# Substitutions in a nanobody against the biofilm protein YmgB/AriR

## The sequences and the site

The target was the biofilm development protein YmgB/AriR from Serratia, and the binder was a nanobody, a single antibody domain that contacts its target mainly through three loops, CDR1 to CDR3.

Target, possibly one domain of the full protein: MRHSIRQTAKEISEYFNTSDAETRQHAPTLTALVSEMVQDGQPVSNKTLVARLVHKLELESDERQLHNYRLVLEHLLIKNADAAGQ

Starting nanobody: EVQLVESGGGLVEAGGSLRLSCVASGLTRTIYVMAWFRQVPGQEREFVSHIWLYSGRTYYADSVKGRFTISRDNAKNAMYLQMNELKPDDTAVYYCAALEVSGTFTVDPTGYQFWGQGTQVTVSS

Predicted complex (target, then binder):
């Protein structure tokens, strides 16, 4: 079942409304990932984004896009870990 | 297979400096953190410092902040620990370690999957 353009935009906006400034620096890559997940009917969270990024790293052959995915994945992992170790 | 090899340990006088190196091979796409730990005989391994491989973000134990600097050279697959203002309490075996994306404990040795054999640092008074 495909989500509407309005629903996709709403979910993207809601994700970024709860994010910090560092997360917003990754907005182009995150917006694309969130849009994919919403259109696939998948829940959007940092955990599900991490899982999707790991999968993207396995399939992607473009080095520039791999670099972008690695930076975003690292950012999400830092957020998950730093609450305990900062 | 992931292999980590430390070097650069030795004997140095208090107040002196050493630079440790860790050369890594076989790093997978899912290894995101490399770290230094140290161990005195009869004690558990103690976190020293770690670096996030892609952003370069660093973290230090309070006991070494301002004296030690961790860095990475991605072209050489090497991690370094510059140790300045060394104290006798810094005497230990220093280990290089690597953490996979599934690891959650970046300052706890039990979170790290890959370890080197260690290099001895001895600081004389």
């Amino acid at each position: 079942m495909r989500h509407s353009i309005r629903q996709t935009a709403k979910e993207i906006s809601e994700y970024f409304n709860t994010s910090d400034a560092e997360t917003r620096q990754h907005a182009p890559t995150l917006t694309a990932l969130v849009s994919e997940m919403v259109q696939d009917g998948q829940p959007v969270s940092n955990k599900t984004l991490v899982a999707r990024l790991v999968h993207k790293l396995e399939l992607e052959s473009d080095e520039r896009q791999l670099h972008n995915y690695r930076l975003v994945l690292e950012h999400l992992l830092i957020k998950n870990a730093d609450a305990a170790g900062q | 297979e992931v292999q980590l090899v430390e070097s650069g340990g030795g004997l140095v006088e208090a107040g002196g400096s050493l630079r440790l190196s860790c050369v890594a091979s076989g790093l997978t796409r899912t290894i995101y953190v490399m770290a230094w730990f140290r161990q005195v005989p009869g004690q558990e391994r103690e976190f020293v410092s770690h670096i996030w491989l892609y952003s370069g973000r660093t973290y230090y134990a309070d006991s070494v902040k301002g004296r030690f600097t961790i860095s990475r050279d991605n072209a050489k697959n090497a991690m370094y620990l510059q140790m300045n203002e060394l104290k006798p309490d810094d005497t230990a075996v220093y280990y290089c370690a690597a953490l996979e994306v599934s690891g959650t404990f970046t300052v706890d040795p039990t979170g790290y999957q890959f370890w080197g054999q260690g290099t001895q640092v001895t600081v004389s008074s």

Residues were numbered sequentially along each chain, not by an antibody scheme. Structures and outcomes alike were computed; the verdicts on binding express how good each interface was predicted to be, and no experiment stands behind them.

The site lay mostly on helices of the target. It offered a nonpolar surface that included Val54, Leu57, Leu73, Leu77 and Ile78, interrupted by charged residues: Glu74 and Asp82 were acidic, Arg70 basic. In the starting nanobody, CDR1 contributed Arg29 and Tyr32. CDR2 supplied Trp52, Leu53, Tyr54, Ser55 and Arg57, several of which met target Glu74. From CDR3, Val101 rested on target Leu77. Each mutant below was built from the working design, meaning the best predicted binder up to that point, and was compared with it.

## 1. Trp52 to Lys and Thr106 to Ile

The first mutant carried two substitutions. Trp52, in CDR2, lay against Glu74, Leu77, Ile78 and Ala81 of the target, whereas Thr106, in CDR3, made only slight contact with Ala81. The mutant was a poorer predicted binder, and the starting nanobody remained the working design. The model did not place the mutant reliably, so no new contacts could be read. Lysine could in principle have suited acidic Glu74, but it probably gave up the broad nonpolar surface that tryptophan offered to Leu77 and Ile78. The share of Thr106 to Ile could not be separated.

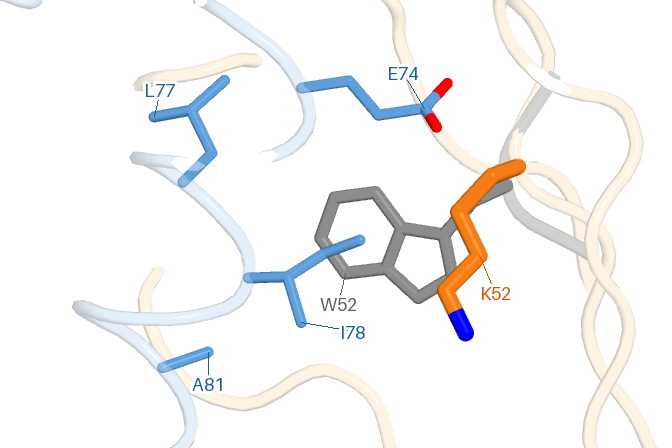
Trp52 to Lys in close-up, with the old side chain in gray, the new one in orange and target residues Glu74, Leu77, Ile78 and Ala81 in blue. In every panel, a dashed line is a polar contact in that particular model; the description keeps to bonds found in a majority of the models.

## 2. Trp52 to Phe and Val101 to Asn

Here Trp52, with the contacts just described, became phenylalanine, a smaller aromatic residue. At the same time Val101 of CDR3, which sat on target Leu77, became asparagine. This mutant too was a poorer predicted binder, and the working design was kept. Its placement was again too uncertain to show what the new side chains touched. A polar asparagine facing leucine was a plausible weakness, and so was the loss of aromatic surface at position 52, but the pair did not reveal which mattered.

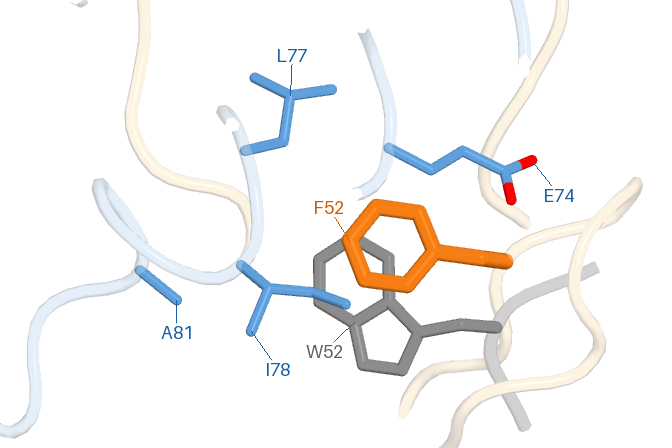
Trp52 to Phe in close-up, with target residues Glu74, Leu77, Ile78 and Ala81.

## 3. Tyr32 to Ile and Arg57 to Ile

Both substitutions introduced isoleucine. Tyr32, in CDR1, touched target residues Leu73, Glu74 and Leu77. Arg57, in CDR2, lay on Ile78 and formed a salt bridge with Asp82, so its replacement put an attractive charge pair at stake. The outcome was a far better predicted binder, and the double mutant became the working design. Ile32 touched Glu74, and Ile57 stayed on Ile78 without the salt bridge. Elsewhere, the side chain of Arg29 gained a hydrogen bond to the backbone of Glu60, its backbone gained one to Arg70, and Tyr54 gained one to Arg70. Arg29 also no longer lay on Leu66 or close to the like charge of Arg70. Nonpolar side chains probably suited this largely nonpolar surface, though the two substitutions could not be credited separately.

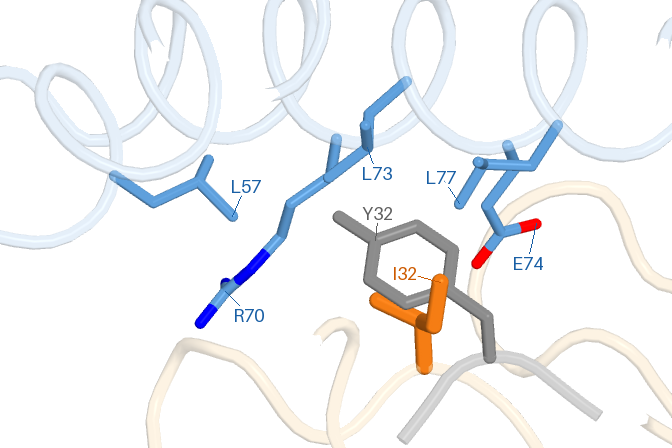
Tyr32 to Ile in close-up, with target residues Leu57, Arg70, Leu73, Glu74 and Leu77.

## 4. Asp108 to Ser

Asp108, in CDR3, had no lasting contact with the target. Its replacement by serine removed a negative charge and shortened the side chain. The mutant was an essentially equal predicted binder, so the working design was left unchanged. Ser108 made no lasting contact either. The likely reason was simply that this side chain took no direct part in the interface.

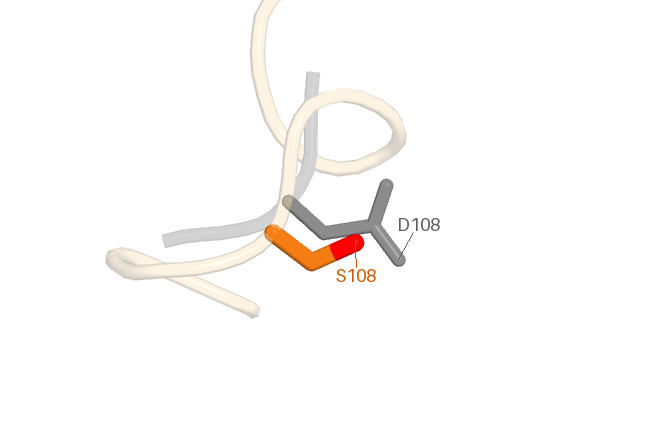
Asp108 to Ser in close-up; no target residue is close enough to be drawn.

## 5. Val107 to Leu

Val107, close by in CDR3, likewise had no lasting contact with the target. Leucine kept the position nonpolar and made it somewhat larger. This mutant was a better predicted binder and replaced the working design. Leu107 now brushed against target Ala81. The extra nonpolar surface may have helped, but so light a contact did not fully account for the gain.

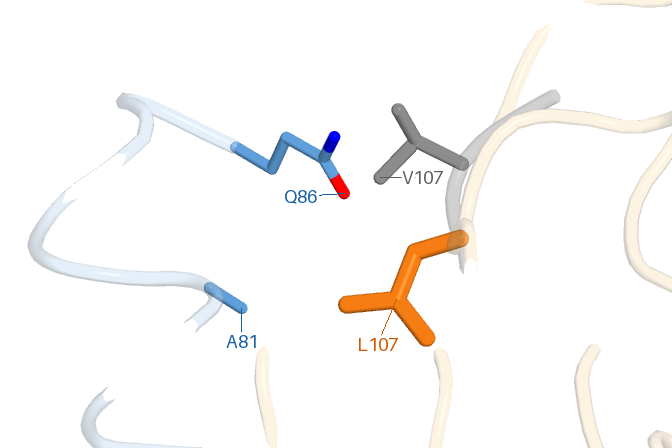
Val107 to Leu in close-up, with target residues Ala81 and Gln86.

## 6. Arg29 to Gly

In the working design, the side chain of Arg29 in CDR1 hydrogen-bonded to the backbone of target residues Leu57 and Glu60, while its own backbone hydrogen-bonded to Arg70. Glycine, having no side chain, could retain only the last of these. The mutant was a far poorer predicted binder and was not carried forward. The backbone bond to Arg70 did survive. Thr30, however, lost its contact with Leu57, and Ile32 lost Leu73 and Glu74; Val101 gained Leu73. The missing side-chain hydrogen bonds were the probable cause.

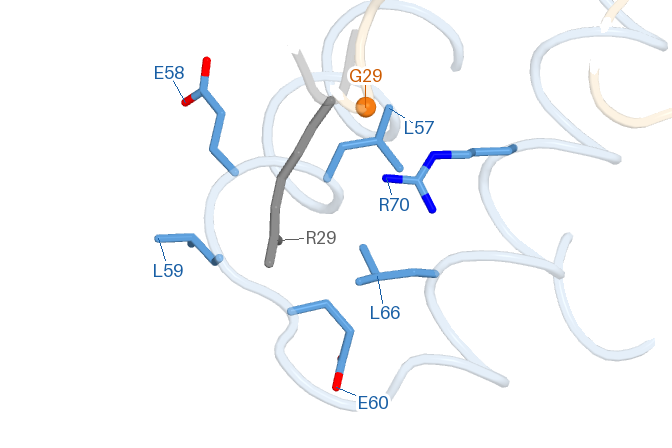
Arg29 to Gly in close-up, with target residues Leu57, Glu58, Leu59, Glu60, Leu66 and Arg70.

## 7. Leu53 to Trp and Tyr59 to Leu

Two CDR2 residues changed together. Leu53 held target Glu74 through a hydrogen bond from its backbone, and Tyr59 made marginal contact with Ile78 and Asp82. The mutant was neither a better nor a poorer predicted binder to any clear degree, and the working design stood. Trp53 kept the backbone bond to Glu74, while Leu59 had no lasting contact. A bond made by the backbone can outlast a change of side chain, which probably explained the tolerance at position 53.

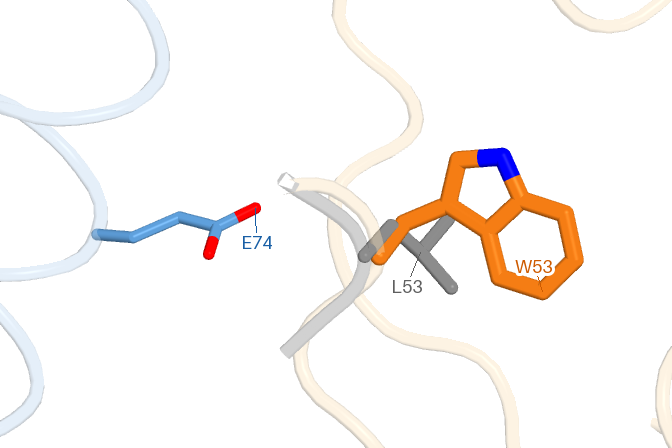
Leu53 to Trp in close-up, with target residue Glu74.

## 8. Tyr54 to Phe and Gly56 to Pro

Tyr54, in CDR2, lay on target residues Arg70 and Glu74, formed a hydrogen bond to Arg70, and formed another to Glu74 through its backbone. Phenylalanine preserved the ring but removed the hydroxyl. Gly56, which had no lasting contact, became proline, a residue that restricts the backbone. Together they gave a far poorer predicted binder, and the working design was retained. Phe54 kept the packing and the backbone bond but not the hydrogen bond to Arg70; Pro56 touched nothing lastingly, and Ile32 gained Leu77. The lost hydrogen bond and the stiffer loop were both credible causes, and the mutant did not distinguish them.

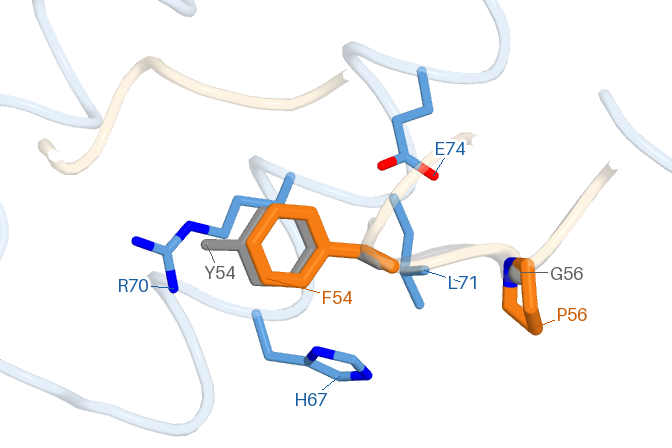
Tyr54 to Phe and Gly56 to Pro in close-up, with target residues His67, Arg70, Leu71 and Glu74.

## 9. Arg29 to Ile

Position 29 was next given a nonpolar side chain of fair size. As before, Arg29 supplied hydrogen bonds to the backbone of Leu57 and Glu60 and, from its own backbone, one to Arg70. With isoleucine the mutant was a far poorer predicted binder, and arginine stayed in the working design. Ile29 did lie against Leu57 and Arg70, but all three hydrogen bonds were gone, as were the contacts of Thr30 with Leu57 and of Ile32 with Leu73 and Glu74. Nonpolar contact apparently could not replace the polar role of arginine here.

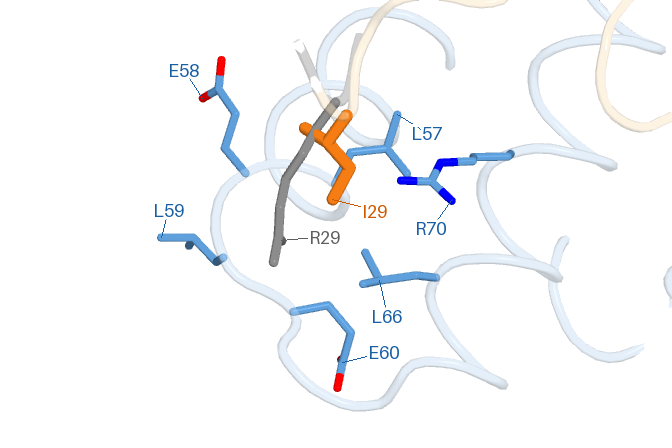
Arg29 to Ile in close-up, with target residues Leu57, Glu58, Leu59, Glu60, Leu66 and Arg70.

## 10. Val101 to Leu

By this stage Val101 of CDR3 lay against both Val54 and Leu77 of the target. Leucine is also nonpolar, only larger, so the substitution tested size more than polarity. The result was a far poorer predicted binder, and valine was kept. The mutant had no dependable placement, so its contacts were unknown. The space around this residue may have been too tight for a larger side chain, although that remained a conjecture.

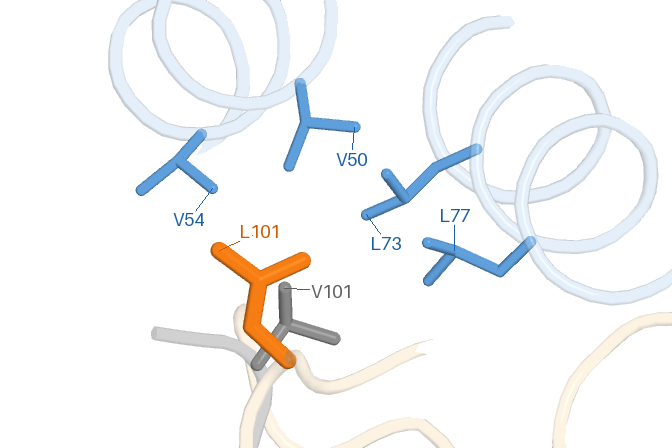
Val101 to Leu in close-up, with target residues Val50, Val54, Leu73 and Leu77.

## 11. Tyr54 to His

Histidine at position 54 offered a smaller, more polar ring in place of the tyrosine that lay on Arg70 and Glu74 and hydrogen-bonded to both, to Glu74 through its backbone. On its own, the substitution gave a poorer predicted binder, and the working design did not change. His54 kept the packing and the backbone bond, but the hydrogen bond to Arg70 disappeared. Thr30 lost Leu57, Ile32 lost Leu73 and Glu74, and Val101 gained Leu73. Loss of the bond to Arg70 was the likeliest direct reason.

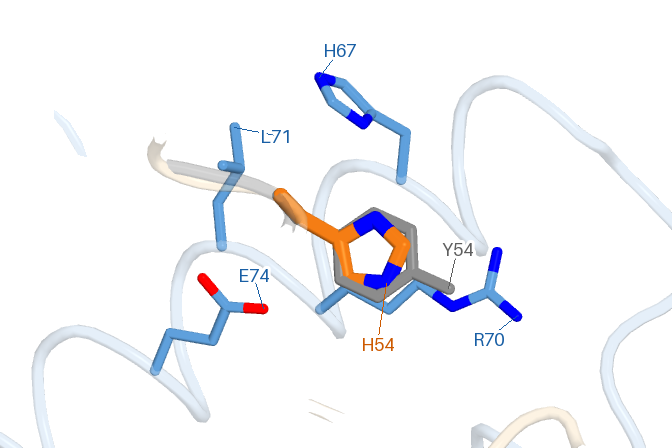
Tyr54 to His in close-up, with target residues His67, Arg70, Leu71 and Glu74.

## 12. Phe105 to Lys

Phe105, in CDR3, lay on target Leu77. Lysine replaced its aromatic ring with a flexible, positively charged chain. The mutant was a poorer predicted binder, and phenylalanine was retained. Lys105 had no lasting contact with the target, and Thr30 and Ile32 lost their contacts with Leu57 and Glu74 respectively. A charged side chain was probably a poor partner for leucine.

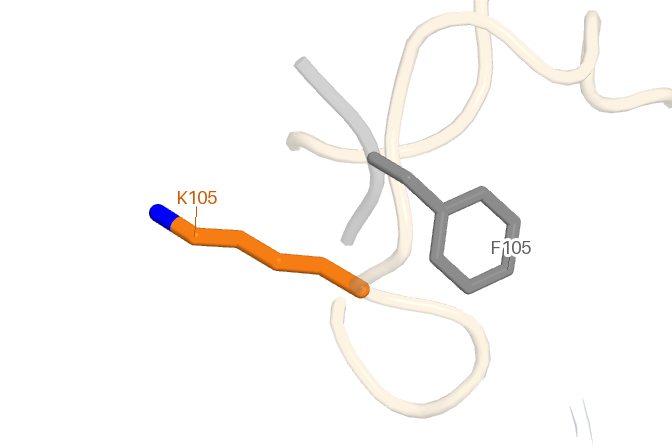
Phe105 to Lys in close-up, with the old binder laid onto the new pose; no target residue is close enough to be drawn.

## 13. Tyr59 to Trp

Tyr59, at the edge of the CDR2 contact, grazed target residues Ile78 and Asp82. Tryptophan enlarged the aromatic surface at this position. Even so, the mutant was a poorer predicted binder, and the working design was unaltered. Trp59 lay against Gln86, the final residue of the target chain. It had therefore gained a contact without a predicted benefit, and the contacts alone did not explain why.

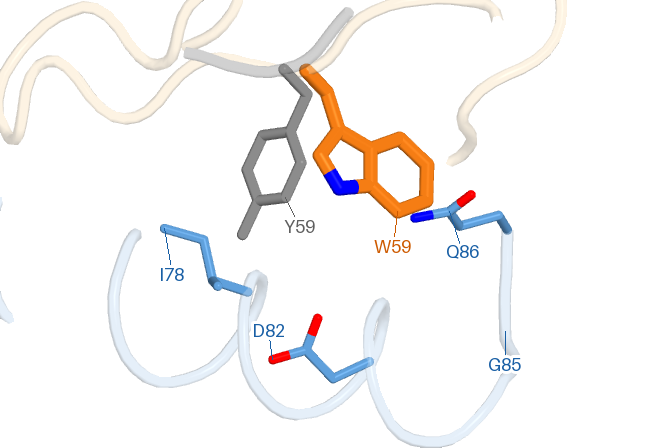
Tyr59 to Trp in close-up, with target residues Ile78, Asp82, Gly85 and Gln86.

## 14. Trp52 to Lys

This substitution had appeared earlier beside a change at position 106; now it stood alone, in the improved background. Trp52 lay against Glu74, Leu77 and Ile78 of the target. The mutant was a far poorer predicted binder, and tryptophan remained. Lys52 touched only Glu74, and the nanobody shifted on the target. Ile57 lost Ile78 and Phe105 lost Leu77, while Arg29 came close to the like charge of Arg70. Ile32 gained Leu77, and Val101 gained Leu73. Proximity to an acidic residue evidently did not make up for the lost nonpolar surface.

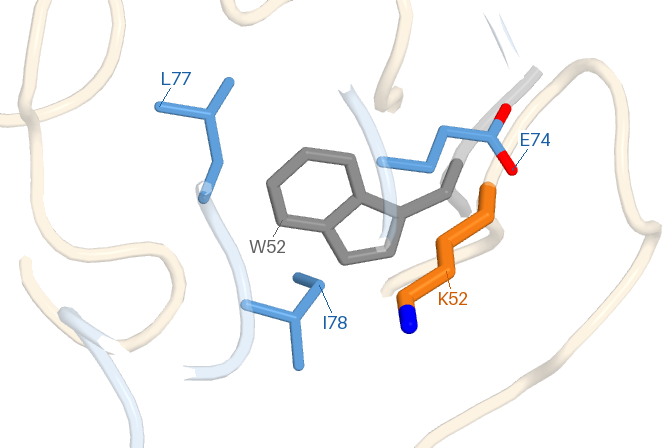
Trp52 to Lys in close-up, with target residues Glu74, Leu77 and Ile78.

## 15. Gly56 to Ala and Tyr59 to Gly

Gly56 had no lasting contact, and Tyr59 had only its faint ones with target Ile78 and Asp82. Alanine added a small side chain at the first position, and glycine removed a large one at the second. The pair made a poorer predicted binder and was set aside. Neither new residue contacted the target lastingly. Loss of the tyrosine side chain may have contributed, but the effect of the change at position 56 remained unresolved.

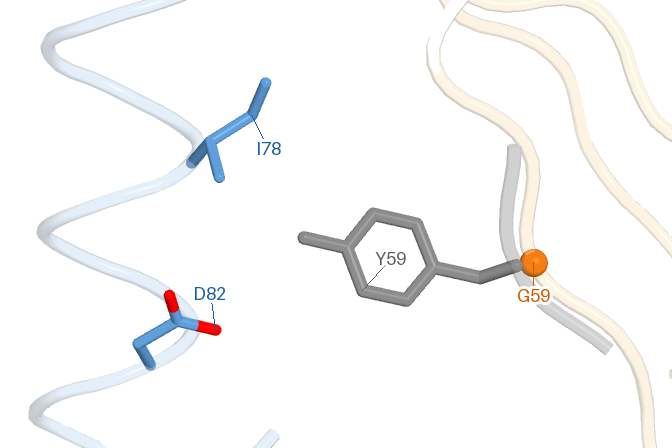
Tyr59 to Gly in close-up, with target residues Ile78 and Asp82.

## 16. Tyr54 to Met and Ser55 to Arg

Besides the bonds and packing of Tyr54 on Arg70 and Glu74, this mutant altered Ser55, which hydrogen-bonded to Glu74 through both its backbone and its side chain. It was a far poorer predicted binder, and the working design persisted. Met54 spread over His67, Arg70, Leu71 and Glu74 and kept its backbone bond, but not the hydrogen bond to Arg70. Arg55 lay on Glu74 and kept only its backbone bond. Arg29 gained Leu57 and Leu66, Ile31 gained a backbone hydrogen bond to Arg70, and Ile57 lost Ile78. Wider packing apparently did not offset the lost side-chain hydrogen bonds, though the two substitutions could not be judged apart.

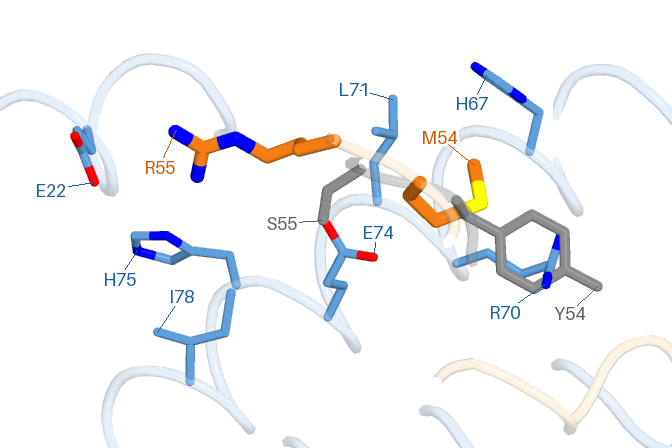
Tyr54 to Met and Ser55 to Arg in close-up, with target residues Glu22, His67, Arg70, Leu71, Glu74, His75 and Ile78.

## 17. Ile32 to Phe and Val101 to Asp

Ile32, in CDR1, lay on target residues Leu73 and Glu74, and Val101 on Val54 and Leu77. Phenylalanine brought back an aromatic ring at position 32, while aspartate placed a negative charge at position 101. The mutant was a far poorer predicted binder, and the working design was not replaced. No trustworthy placement emerged, so the new contacts could not be described. A charge facing valine and leucine was a likely fault, but the part played by Phe32 was unclear.

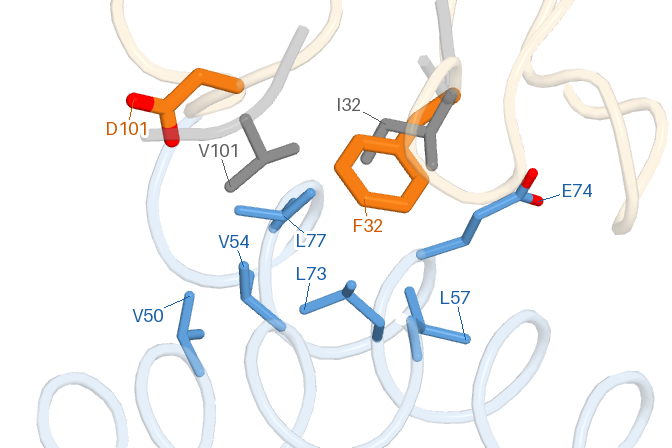
Ile32 to Phe and Val101 to Asp in close-up, with target residues Val50, Val54, Leu57, Leu73, Glu74 and Leu77.

## The final design

The best predicted binder was the mutant from section 5, which combined Tyr32 to Ile, Arg57 to Ile and Val107 to Leu. It was predicted to be far better than the starting nanobody, with moderate confidence in its modelled interface.

Final nanobody: EVQLVESGGGLVEAGGSLRLSCVASGLTRTIIVMAWFRQVPGQEREFVSHIWLYSGITYYADSVKGRFTISRDNAKNAMYLQMNELKPDDTAVYYCAALEVSGTFTLDPTGYQFWGQGTQVTVSS

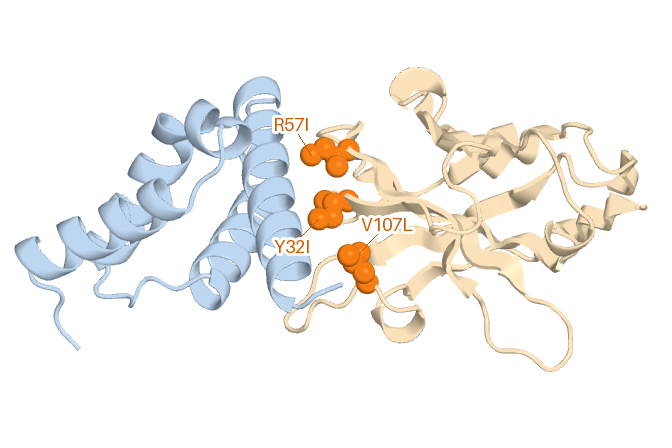
The whole final complex, with the target in pale blue, the binder in pale orange and the side chains that differ from the start as orange spheres.

## What this target wants from a binder

The predictions favored a nonpolar core with a few well-placed polar anchors. Trp52 was the clearest core residue: lysine was much poorer alone, and phenylalanine was tested only beside another change. At position 101 they favored valine, since even leucine was much poorer; the polar and charged alternatives also fared badly, but only in pairs. Phe105 was preferred to lysine on Leu77. Isoleucine at positions 32 and 57 came with a large predicted gain, although its two contributions were never separated. Leucine at position 107 brought a further gain.

Among the anchors, Arg29 needed a side chain able to hydrogen-bond to the target backbone, and neither glycine nor isoleucine served. Tyr54 was favored for combining packing with a hydrogen bond to Arg70. Histidine alone was poorer, and phenylalanine and methionine did badly in company. Ser55 bonded well with Glu74, but its replacement was never tested alone.

Position 108 appeared free to vary, and position 53 accepted tryptophan in a paired change. Tyr59 was best left alone: tryptophan was poorer, while leucine was tolerated in a pair. Changes at Gly56 appeared only in poorer pairs, so caution there was reasonable but unproven. Above all, the predictions advised against trading nonpolar contact for charge at positions 52 and 105, and against counting added contacts as gains when an anchoring hydrogen bond was lost.